Nanobody design against a transposase zinc-finger protein

A phenylalanine on an open strand edge marks this site, offering its backbone to a binder loop, with a proline and a patch of helical leucine and isoleucine side chains nearby. The target is a transposase IS204/IS1001/IS1096/IS1165 zinc-finger domain-containing protein. Every structure and outcome described here is computed, not measured.

Target sequence: MPAISYRGRAHPYLENKIPTLDDADGLGQFVRAGCGRCKTIRFHRPAEIRELIGQNIHILHLQGRFRCDQCGAKEYMTVEFKTLLAREIPGLVVRELVEVQWVKKPLWRDRRL

Starting nanobody: EVQLVESGGGLVRAGGSLRLSCAASLRTSDYRIYLMGWFRQDPGKEREFVAAIDWSGGSTSYPDSVKGRFTISKDNARNAVYLQMNNLKPEDTAVYYCAVLLRRRDNNSWILYWGQGTQVTVSS

A model of the two together, with the target as the first chain:
Amino acid sequence: MPAISYRGRAHPYLENKIPTLDDADGLGQFVRAGCGRCKTIRFHRPAEIRELIGQNIHILHLQGRFRCDQCGAKEYMTVEFKTLLAREIPGLVVRELVEVQWVKKPLWRDRRL
Amino acid sequence: EVQLVESGGGLVRAGGSLRLSCAASLRTSDYRIYLMGWFRQDPGKEREFVAAIDWSGGSTSYPDSVKGRFTISKDNARNAVYLQMNNLKPEDTAVYYCAVLLRRRDNNSWILYWGQGTQVTVSS
Repeated sequence: MPAISYRGRAHPYLENKIPTLDDADGLGQFVRAGCGRCKTIRFHRPAEIRELIGQNIHILHLQGRFRCDQCGAKEYMTVEFKTLLAREIPGLVVRELVEVQWVKKPLWRDRRL
Repeated sequence: EVQLVESGGGLVRAGGSLRLSCAASLRTSDYRIYLMGWFRQDPGKEREFVAAIDWSGGSTSYPDSVKGRFTISKDNARNAVYLQMNNLKPEDTAVYYCAVLLRRRDNNSWILYWGQGTQVTVSS
């Protein structure tokens, strides 16, 4: 099965060359999500993104998982695994994962008796 | 800080060829290109990997759906990548996006940029 056929995963060869959320977490990096249109910036912890998505994905597929909370668009999003200097961390605003909520979406099918 | 300029898309009959180009304009020396590649997207679907080339070693990667028909190449001096698409089929119709993965020289920071996309349409 090609590795790219599920949830935007890259081809297996390519996965060995591209950083993942687990790589970023192991290096103490942050995920910086920016909107090029609105100029908004959000910082996330890689481990919390990993928990939300439920799998270890690489940076190439993260852009598709972010949407600007001002304009709603995905196409202007930039994603960075960023190492911050120690002096940059005090006072940093991090968007924290509080909970994941589940809503029911019914799927119906007609069946002839 | 980074601009990607894509070109070369268009309309072509099945069996034909197109060559896509993408040039990256880096405004600072703080980053180096680690990898460039091409993805494509049908409406309502996630982007599909098409081709990638690693910047230092030149190793290439393709999915089976395009292997043997598409060739990615690079020009390091121009910070450009090219996709030669041969024996095109209607199922190759999509918007093609260039991607560049940059690595910061002084630490392990990584940043991904995407192009605006270029339409490729293959008619029967």

Numbering is sequential along each chain, with no antibody scheme. At the start, the binder's CDR3 pairs backbone to backbone with the target's Val79 and Phe81, while CDR1 and CDR2 meet the target between Tyr13 and Ile18. Each step makes one or more swaps in the current lead, the best design so far, and is compared with it.

The first step is Y34L in CDR1, where the binder's tyrosine rests against the target's Lys17 and hydrogen-bonds to its backbone. The variant is predicted to bind worse, and the model cannot place it reliably. Leucine has neither the ring nor the hydroxyl, and either may be missed.

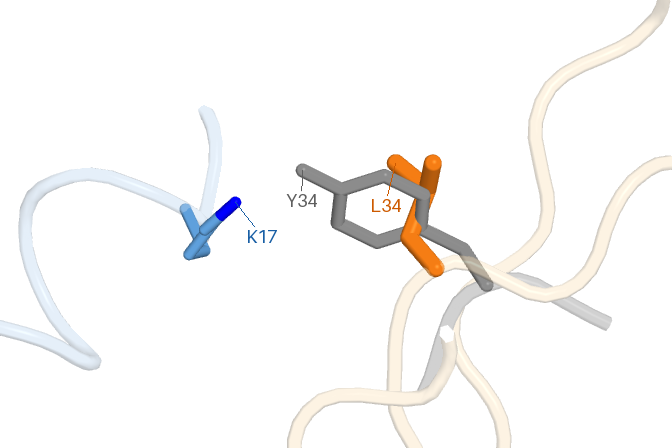
Y34L beside the target's Lys17, with the old side chain gray, the new one orange and target residues blue, as in all close-ups. These views use one predicted model apiece and draw its polar contacts as dashes; the text counts only contacts that most of the models share.

D54G removes a CDR2 aspartate that forms a salt bridge with the target's Lys17. Predicted binding is essentially unchanged, and the swap is not kept. The binder shifts, Gly54 only grazes the target's Leu14, and the binder's Phe49 loses contact with that leucine. The salt bridge appears to be worth little.

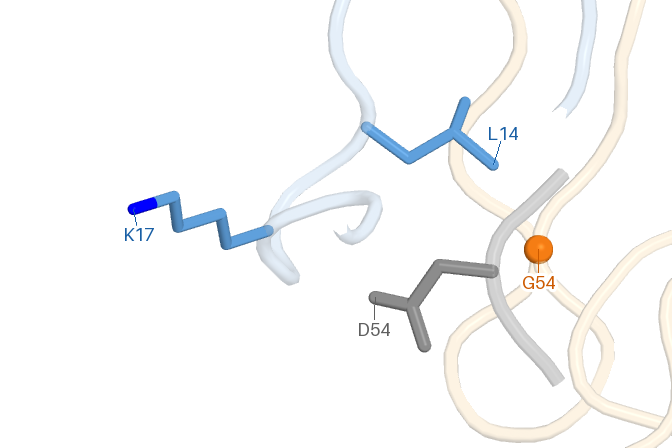
D54G with the target's Leu14 and Lys17.

Y34W, D54W and S109M come together, replacing both partners of the target's Lys17 and a CDR3 serine that hydrogen-bonds to the backbone of the target's Thr83. The result is a large predicted loss, with no dependable pose. Three bulkier side chains may crowd the interface, but none can be singled out.

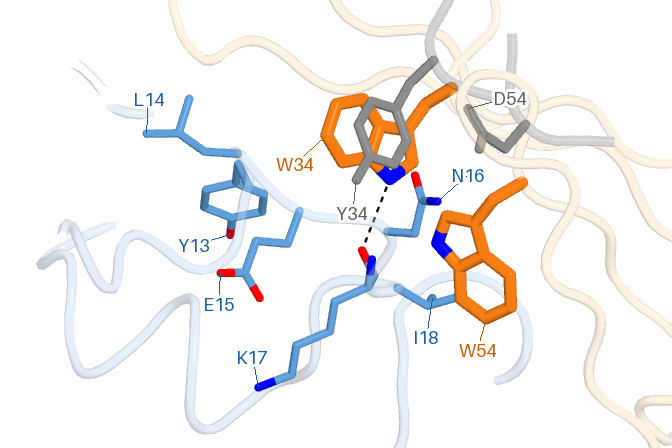
Y34W and D54W by the target's Tyr13 through Ile18.

S109N, W110V and I111F alter a run of CDR3. Ser109 bonds to the target's Thr83 backbone, Trp110 covers its Pro19 and Phe81, and Ile111 lies against its Glu80. By the model, this variant is far less likely to bind, and its placement is uncertain. Reshaping all three may disturb the strand pairing.

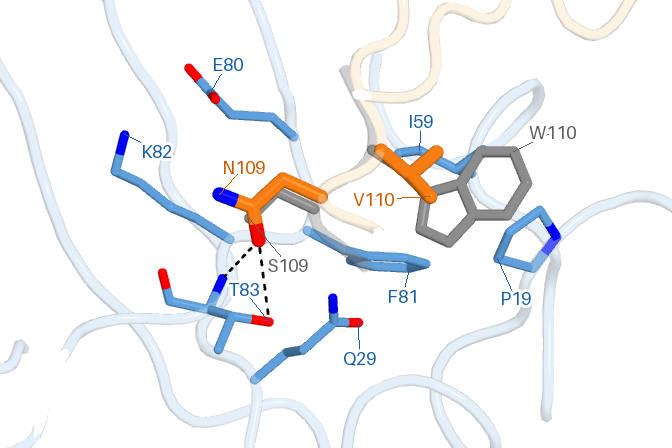
S109N and W110V near the target's Pro19, Gln29, Ile59 and Glu80 through Thr83.

S109T adds a methyl group to the serine that bonds to the target's Thr83 backbone. The predicted effect is negative, and no trustworthy pose emerges. Since the hydroxyl remains, branching next to the backbone may be what suits this spot poorly.

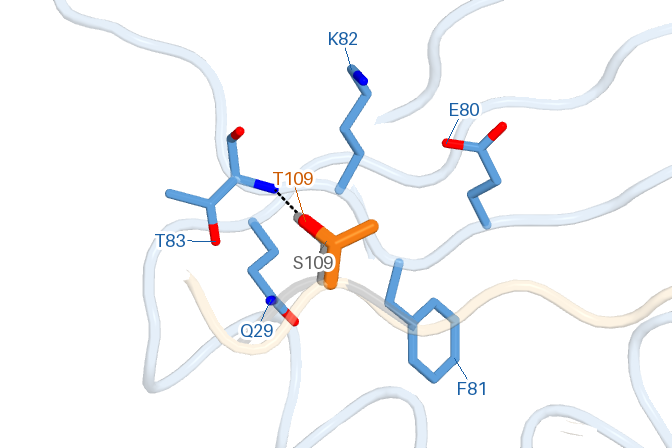
S109T with the target's Gln29 and Glu80 through Thr83.

S109D replaces the same serine, and its bond to Thr83, with a carboxylate. This brings a predicted gain and becomes the current lead. Asp109 keeps the backbone bond, adds hydrogen bonds to the target's Gln29 and Thr83, and packs against Lys82 and Thr83, although the binder's Asn107 loses its packing there. A short side chain with two accepting oxygens seems well matched to these polar neighbours.

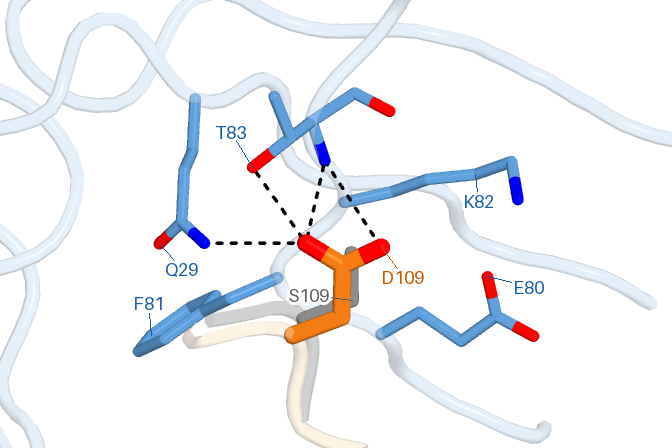
S109D among the target's Gln29, Lys82 and Thr83.

W110F shrinks the CDR3 ring that covers the target's Pro19 and Phe81. The design is predicted to bind better, so the swap is carried forward. Phe110 keeps the Pro19 contact and the backbone bond to Phe81, but no longer packs on Phe81. The contacts alone do not explain the gain, though the smaller ring may fit more easily.

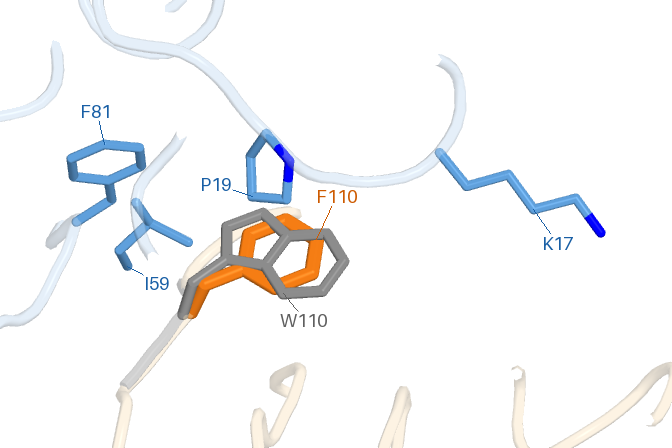
W110F with the target's Lys17, Pro19, Ile59 and Phe81.

S61Y and D109Y introduce two tyrosines. In the current lead, Ser61 of CDR2 touches the target's His11 and Leu14, and Asp109 bonds to its Gln29 and Thr83. The pair is predicted to diminish binding sharply, and the model settles on no pose. Losing the aspartate's bonds is a plausible cause, as is bulk at either position.

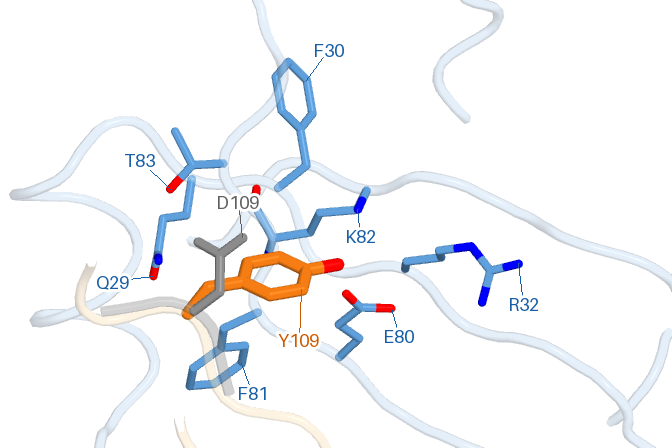
D109Y laid onto the earlier design's pose, near the target's Gln29, Phe30, Arg32 and Glu80 through Thr83.

Y34N returns to the tyrosine that packs on the target's Lys17 and bonds to its backbone. The outcome is a predicted loss. Asn34 preserves the hydrogen bond but not the packing. Taken with Y34L, this suggests that in this pose neither a polar group nor a hydrophobic one can stand in for tyrosine.

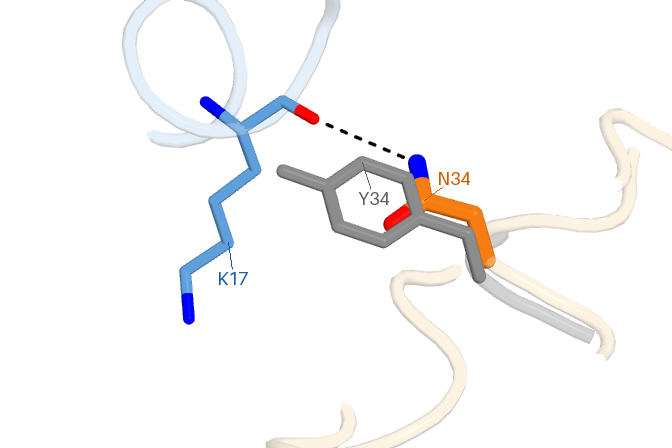
Y34N beside the target's Lys17.

F110W and I111Y enlarge the binder residues lying on the target's Pro19 and Glu80, respectively. The variant is predicted to bind much worse and has no reliable placement. Tryptophan is already known to trail phenylalanine here, and the tyrosine may add to the cost, though it is not tested alone.

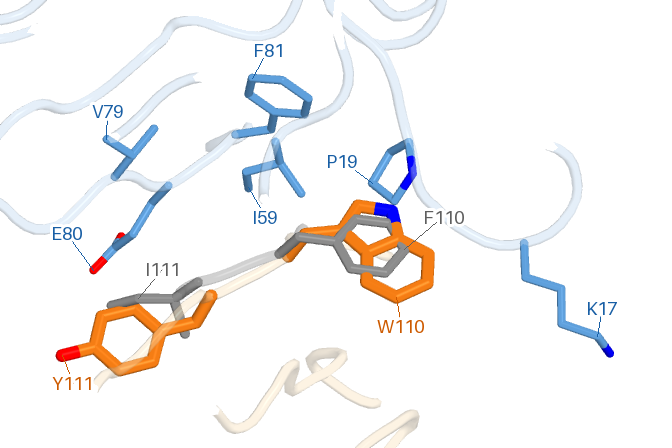
F110W and I111Y near the target's Lys17, Pro19, Ile59 and Val79 through Phe81.

Y31N, L35W and N107L follow. The binder's Tyr31 and Asn107 only brush the target's Glu80 and Thr83, while Leu35 packs on its Ile18. The predicted effect is strongly negative. Asn31 and Leu107 make no lasting contact, Trp35 spans the target's Ile18 and Leu60, and the binder moves, bringing its Phe39 onto the target's Tyr6. The large ring may force that move, so added contact need not mean a better fit.

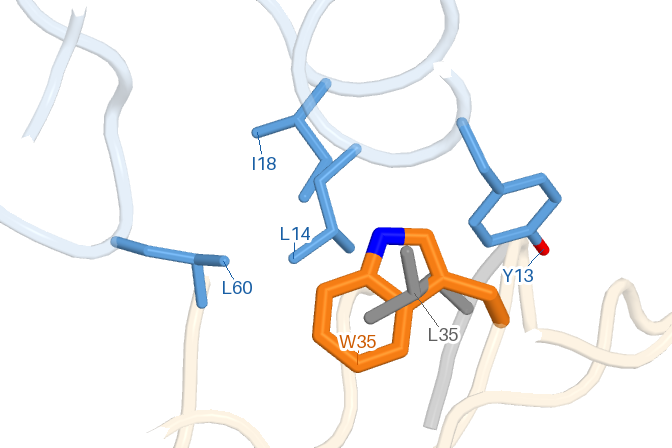
L35W with the target's Tyr13, Leu14, Ile18 and Leu60.

D109Q lengthens and neutralises the aspartate that bonds to the target's Gln29 and Thr83 and sits near the like charge of Glu80. On its own, it causes a large predicted loss. Gln109 retains the packing on Lys82 and Thr83 and the bond to the Thr83 backbone, but the other hydrogen bonds vanish. Those bonds, perhaps helped by the nearby lysine's charge, seem to outweigh any repulsion from Glu80.

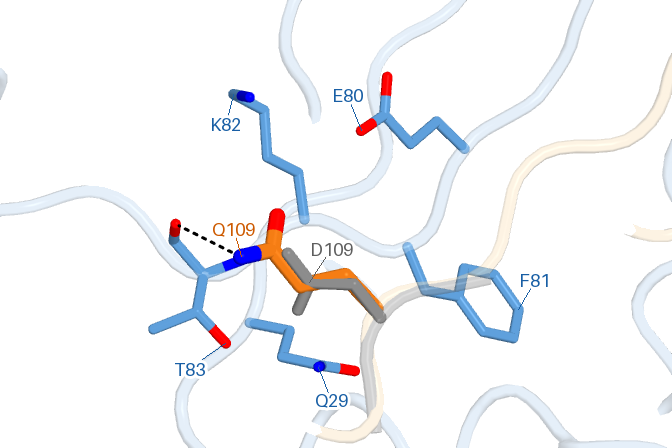
D109Q with the target's Gln29 and Glu80 through Thr83.

R103K and L112V both fall in CDR3. Arg103 has no steady partner, while Leu112 packs on the target's Leu60 and pairs with the Val79 backbone. Together they are predicted to boost binding, and both join the current lead. Lys103 stays free of the target, Val112 keeps the leucine's contacts, and the binder's Trp114 now reaches Leu60. Valine may favor the strand shape or leave room for the tryptophan, but the credit belongs to the pair.

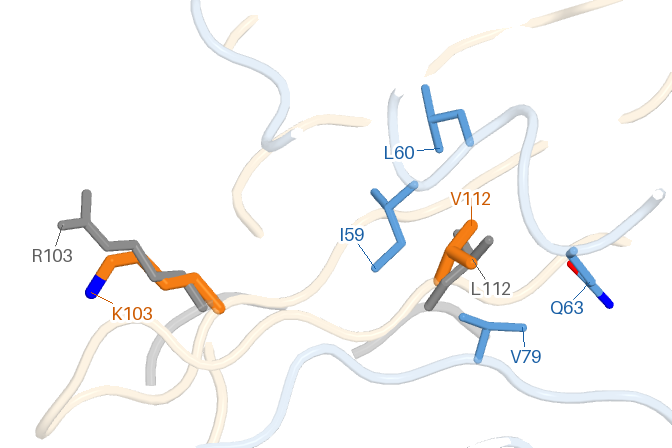
L112V and R103K, shown with the target's Ile59, Leu60, Gln63 and Val79.

D109N and F110V replace the aspartate bonded to the target's Gln29 and Thr83 and the ring on its Pro19. The model finds this design much less likely to bind. Asn109 holds only the Lys82 packing and the Thr83 backbone bond. Val110 still touches Pro19, both it and Val112 reach the target's Ile59, and the binder's Glu48 meets the target's Tyr6. These additions apparently cannot make up for the carboxylate and ring together.

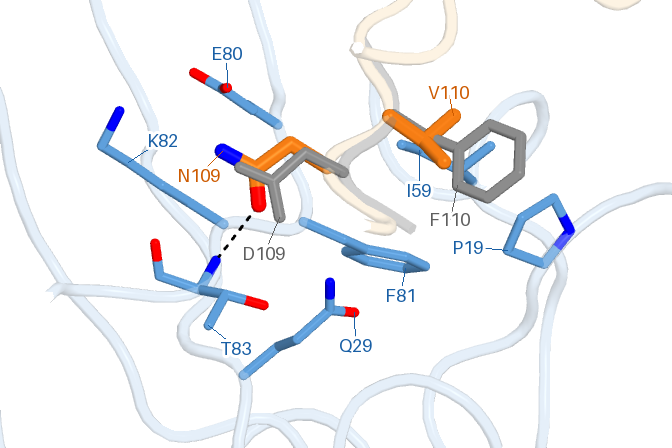
D109N and F110V near the target's Pro19, Gln29, Ile59 and Glu80 through Thr83.

F110N puts a small amide in place of the ring on the target's Pro19. A large predicted loss follows. Asn110 keeps the Pro19 contact and the Phe81 backbone bond, and Val112 gains the target's Ile59, but the binder's Asn108 lets go of the target's Leu27 and Gln29. The ring probably both covers a nonpolar surface and steadies the loop.

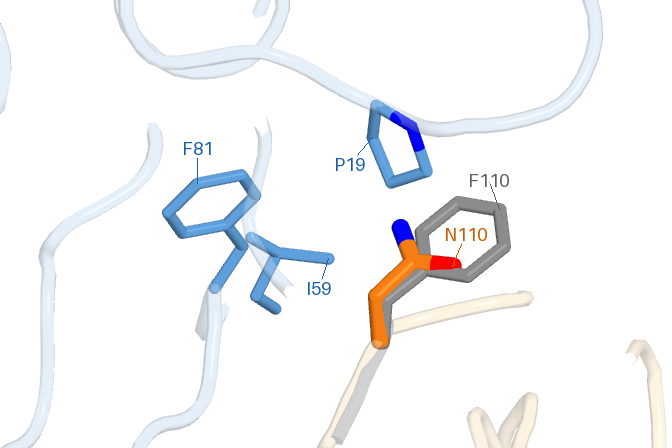
F110N with the target's Pro19, Ile59 and Phe81.

Y31D, N108D and F110Y make up the next step. In the current lead, Tyr31 hydrogen-bonds to the target's Glu80, Asn108 contacts its Leu27 and Gln29, and Phe110 lies on its Pro19. The combination is predicted to diminish binding. Asp108 and Tyr110 keep their predecessors' contacts, but Asp31 has no stable partner and the binder's Trp114 leaves Leu60. Extra negative charge near Glu80 or a hydroxyl on nonpolar surface could each contribute.

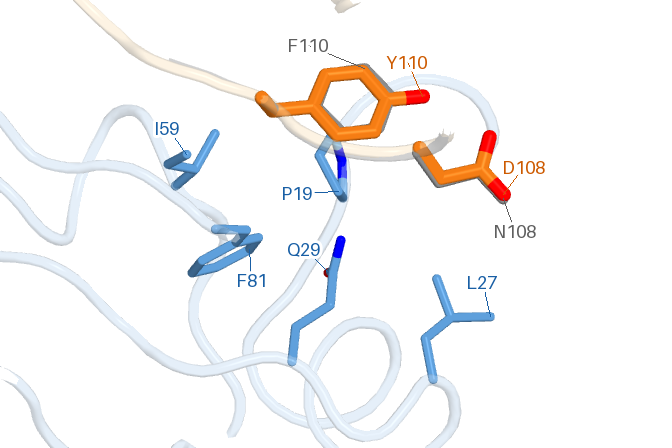
F110Y and N108D with the target's Pro19, Leu27, Gln29, Ile59 and Phe81.

A52L, S61E and V112Q span CDR2 and CDR3. Ala52 skims the target's Leu14, Ser61 packs on it, and Val112 touches the target's Leu60 while pairing with Val79. The predicted effect is positive, and all three swaps are carried forward. Leu52 packs on Leu14 and Glu15, and Glu61 lies against Tyr13 and Leu14 while bonding to the backbone of Leu14 and Glu15. Gln112 keeps the strand pairing, packs on Ile59, Leu60 and Val79, and adds a backbone hydrogen bond with Thr78.

Elsewhere, the binder's Arg47 engages the target's Gln63, while Tyr34 loses its bond to Lys17, Leu35 leaves Ile18 and Asn108 leaves Leu27. Longer side chains seem to fill gaps at two separate patches, though their shares cannot be separated.

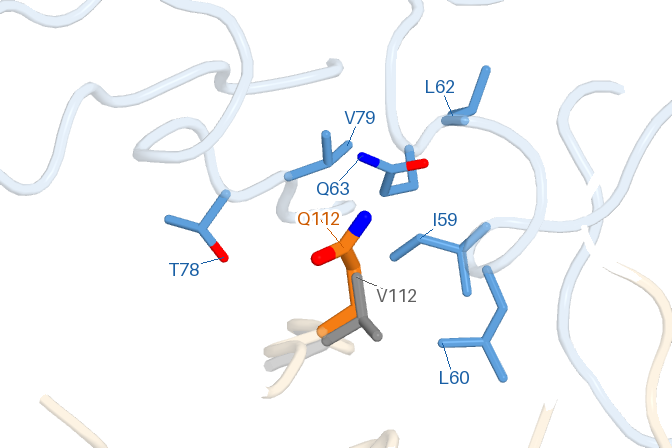
V112Q with the target's Ile59, Leu60, Leu62, Gln63, Thr78 and Val79.

Y31F removes the hydroxyl from the CDR1 tyrosine that bonds to the target's Glu80. Predicted binding holds level, and the current lead stands. Phe31 only grazes Glu80, while the binder's Leu35 regains the target's Ile18. The hydrogen bond is either minor or offset by that packing.

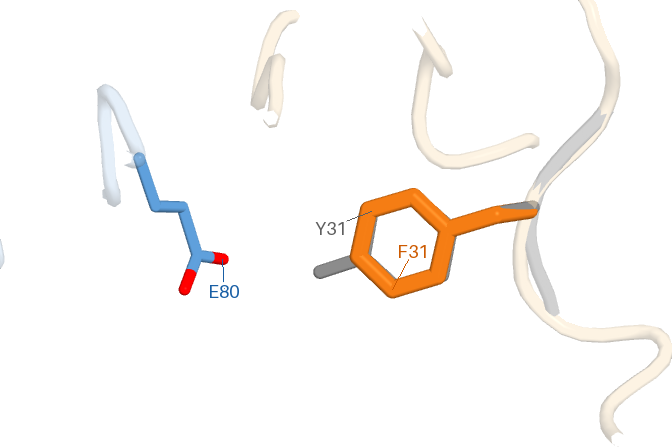
Y31F beside the target's Glu80.

The best design overall differs from the start by A52L, S61E, R103K, S109D, W110F and L112Q, the last reached by way of valine. It is predicted to bind far better than the starting nanobody, and its interface is modelled with confidence.

Final nanobody: EVQLVESGGGLVRAGGSLRLSCAASLRTSDYRIYLMGWFRQDPGKEREFVALIDWSGGSTEYPDSVKGRFTISKDNARNAVYLQMNNLKPEDTAVYYCAVLLKRRDNNDFIQYWGQGTQVTVSS

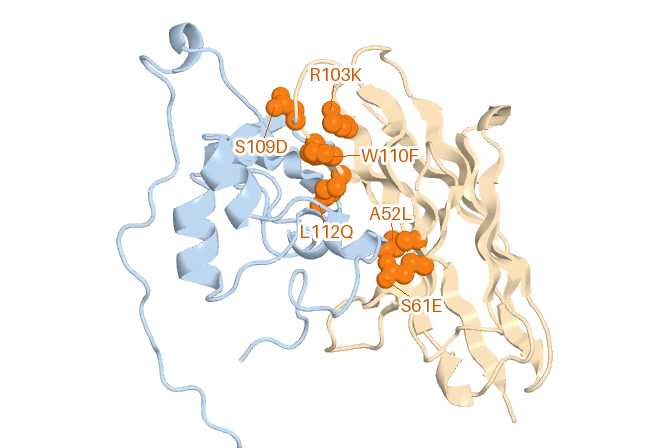
The final complex, with the target pale blue, the binder pale orange and side chains that differ from the start as orange spheres.

The predictions favor a CDR3 that pairs with the backbone of the target's Val79 and Phe81, with its clearest preferences at binder positions 109 and 110. Position 109 wants a short carboxylate facing the target's Gln29, Lys82 and Thr83. Position 110 wants a plain aromatic ring on Pro19, with phenylalanine ahead of tryptophan and asparagine. Glutamine at 112 beside the target's Ile59 and Leu60 is favored as a set with leucine at 52 and glutamate at 61, which cover the target's Tyr13 to Glu15.

The Lys17 salt bridge and the hydrogen bond from binder position 31 look dispensable. Tyrosine is the safer choice at 34, although it is tested only before its contacts fade. The predictions argue against threonine or glutamine at 109 and a small polar residue at 110, and, less firmly because they are tried only in combination, against large rings at 35, 54, 61, 109 and 111.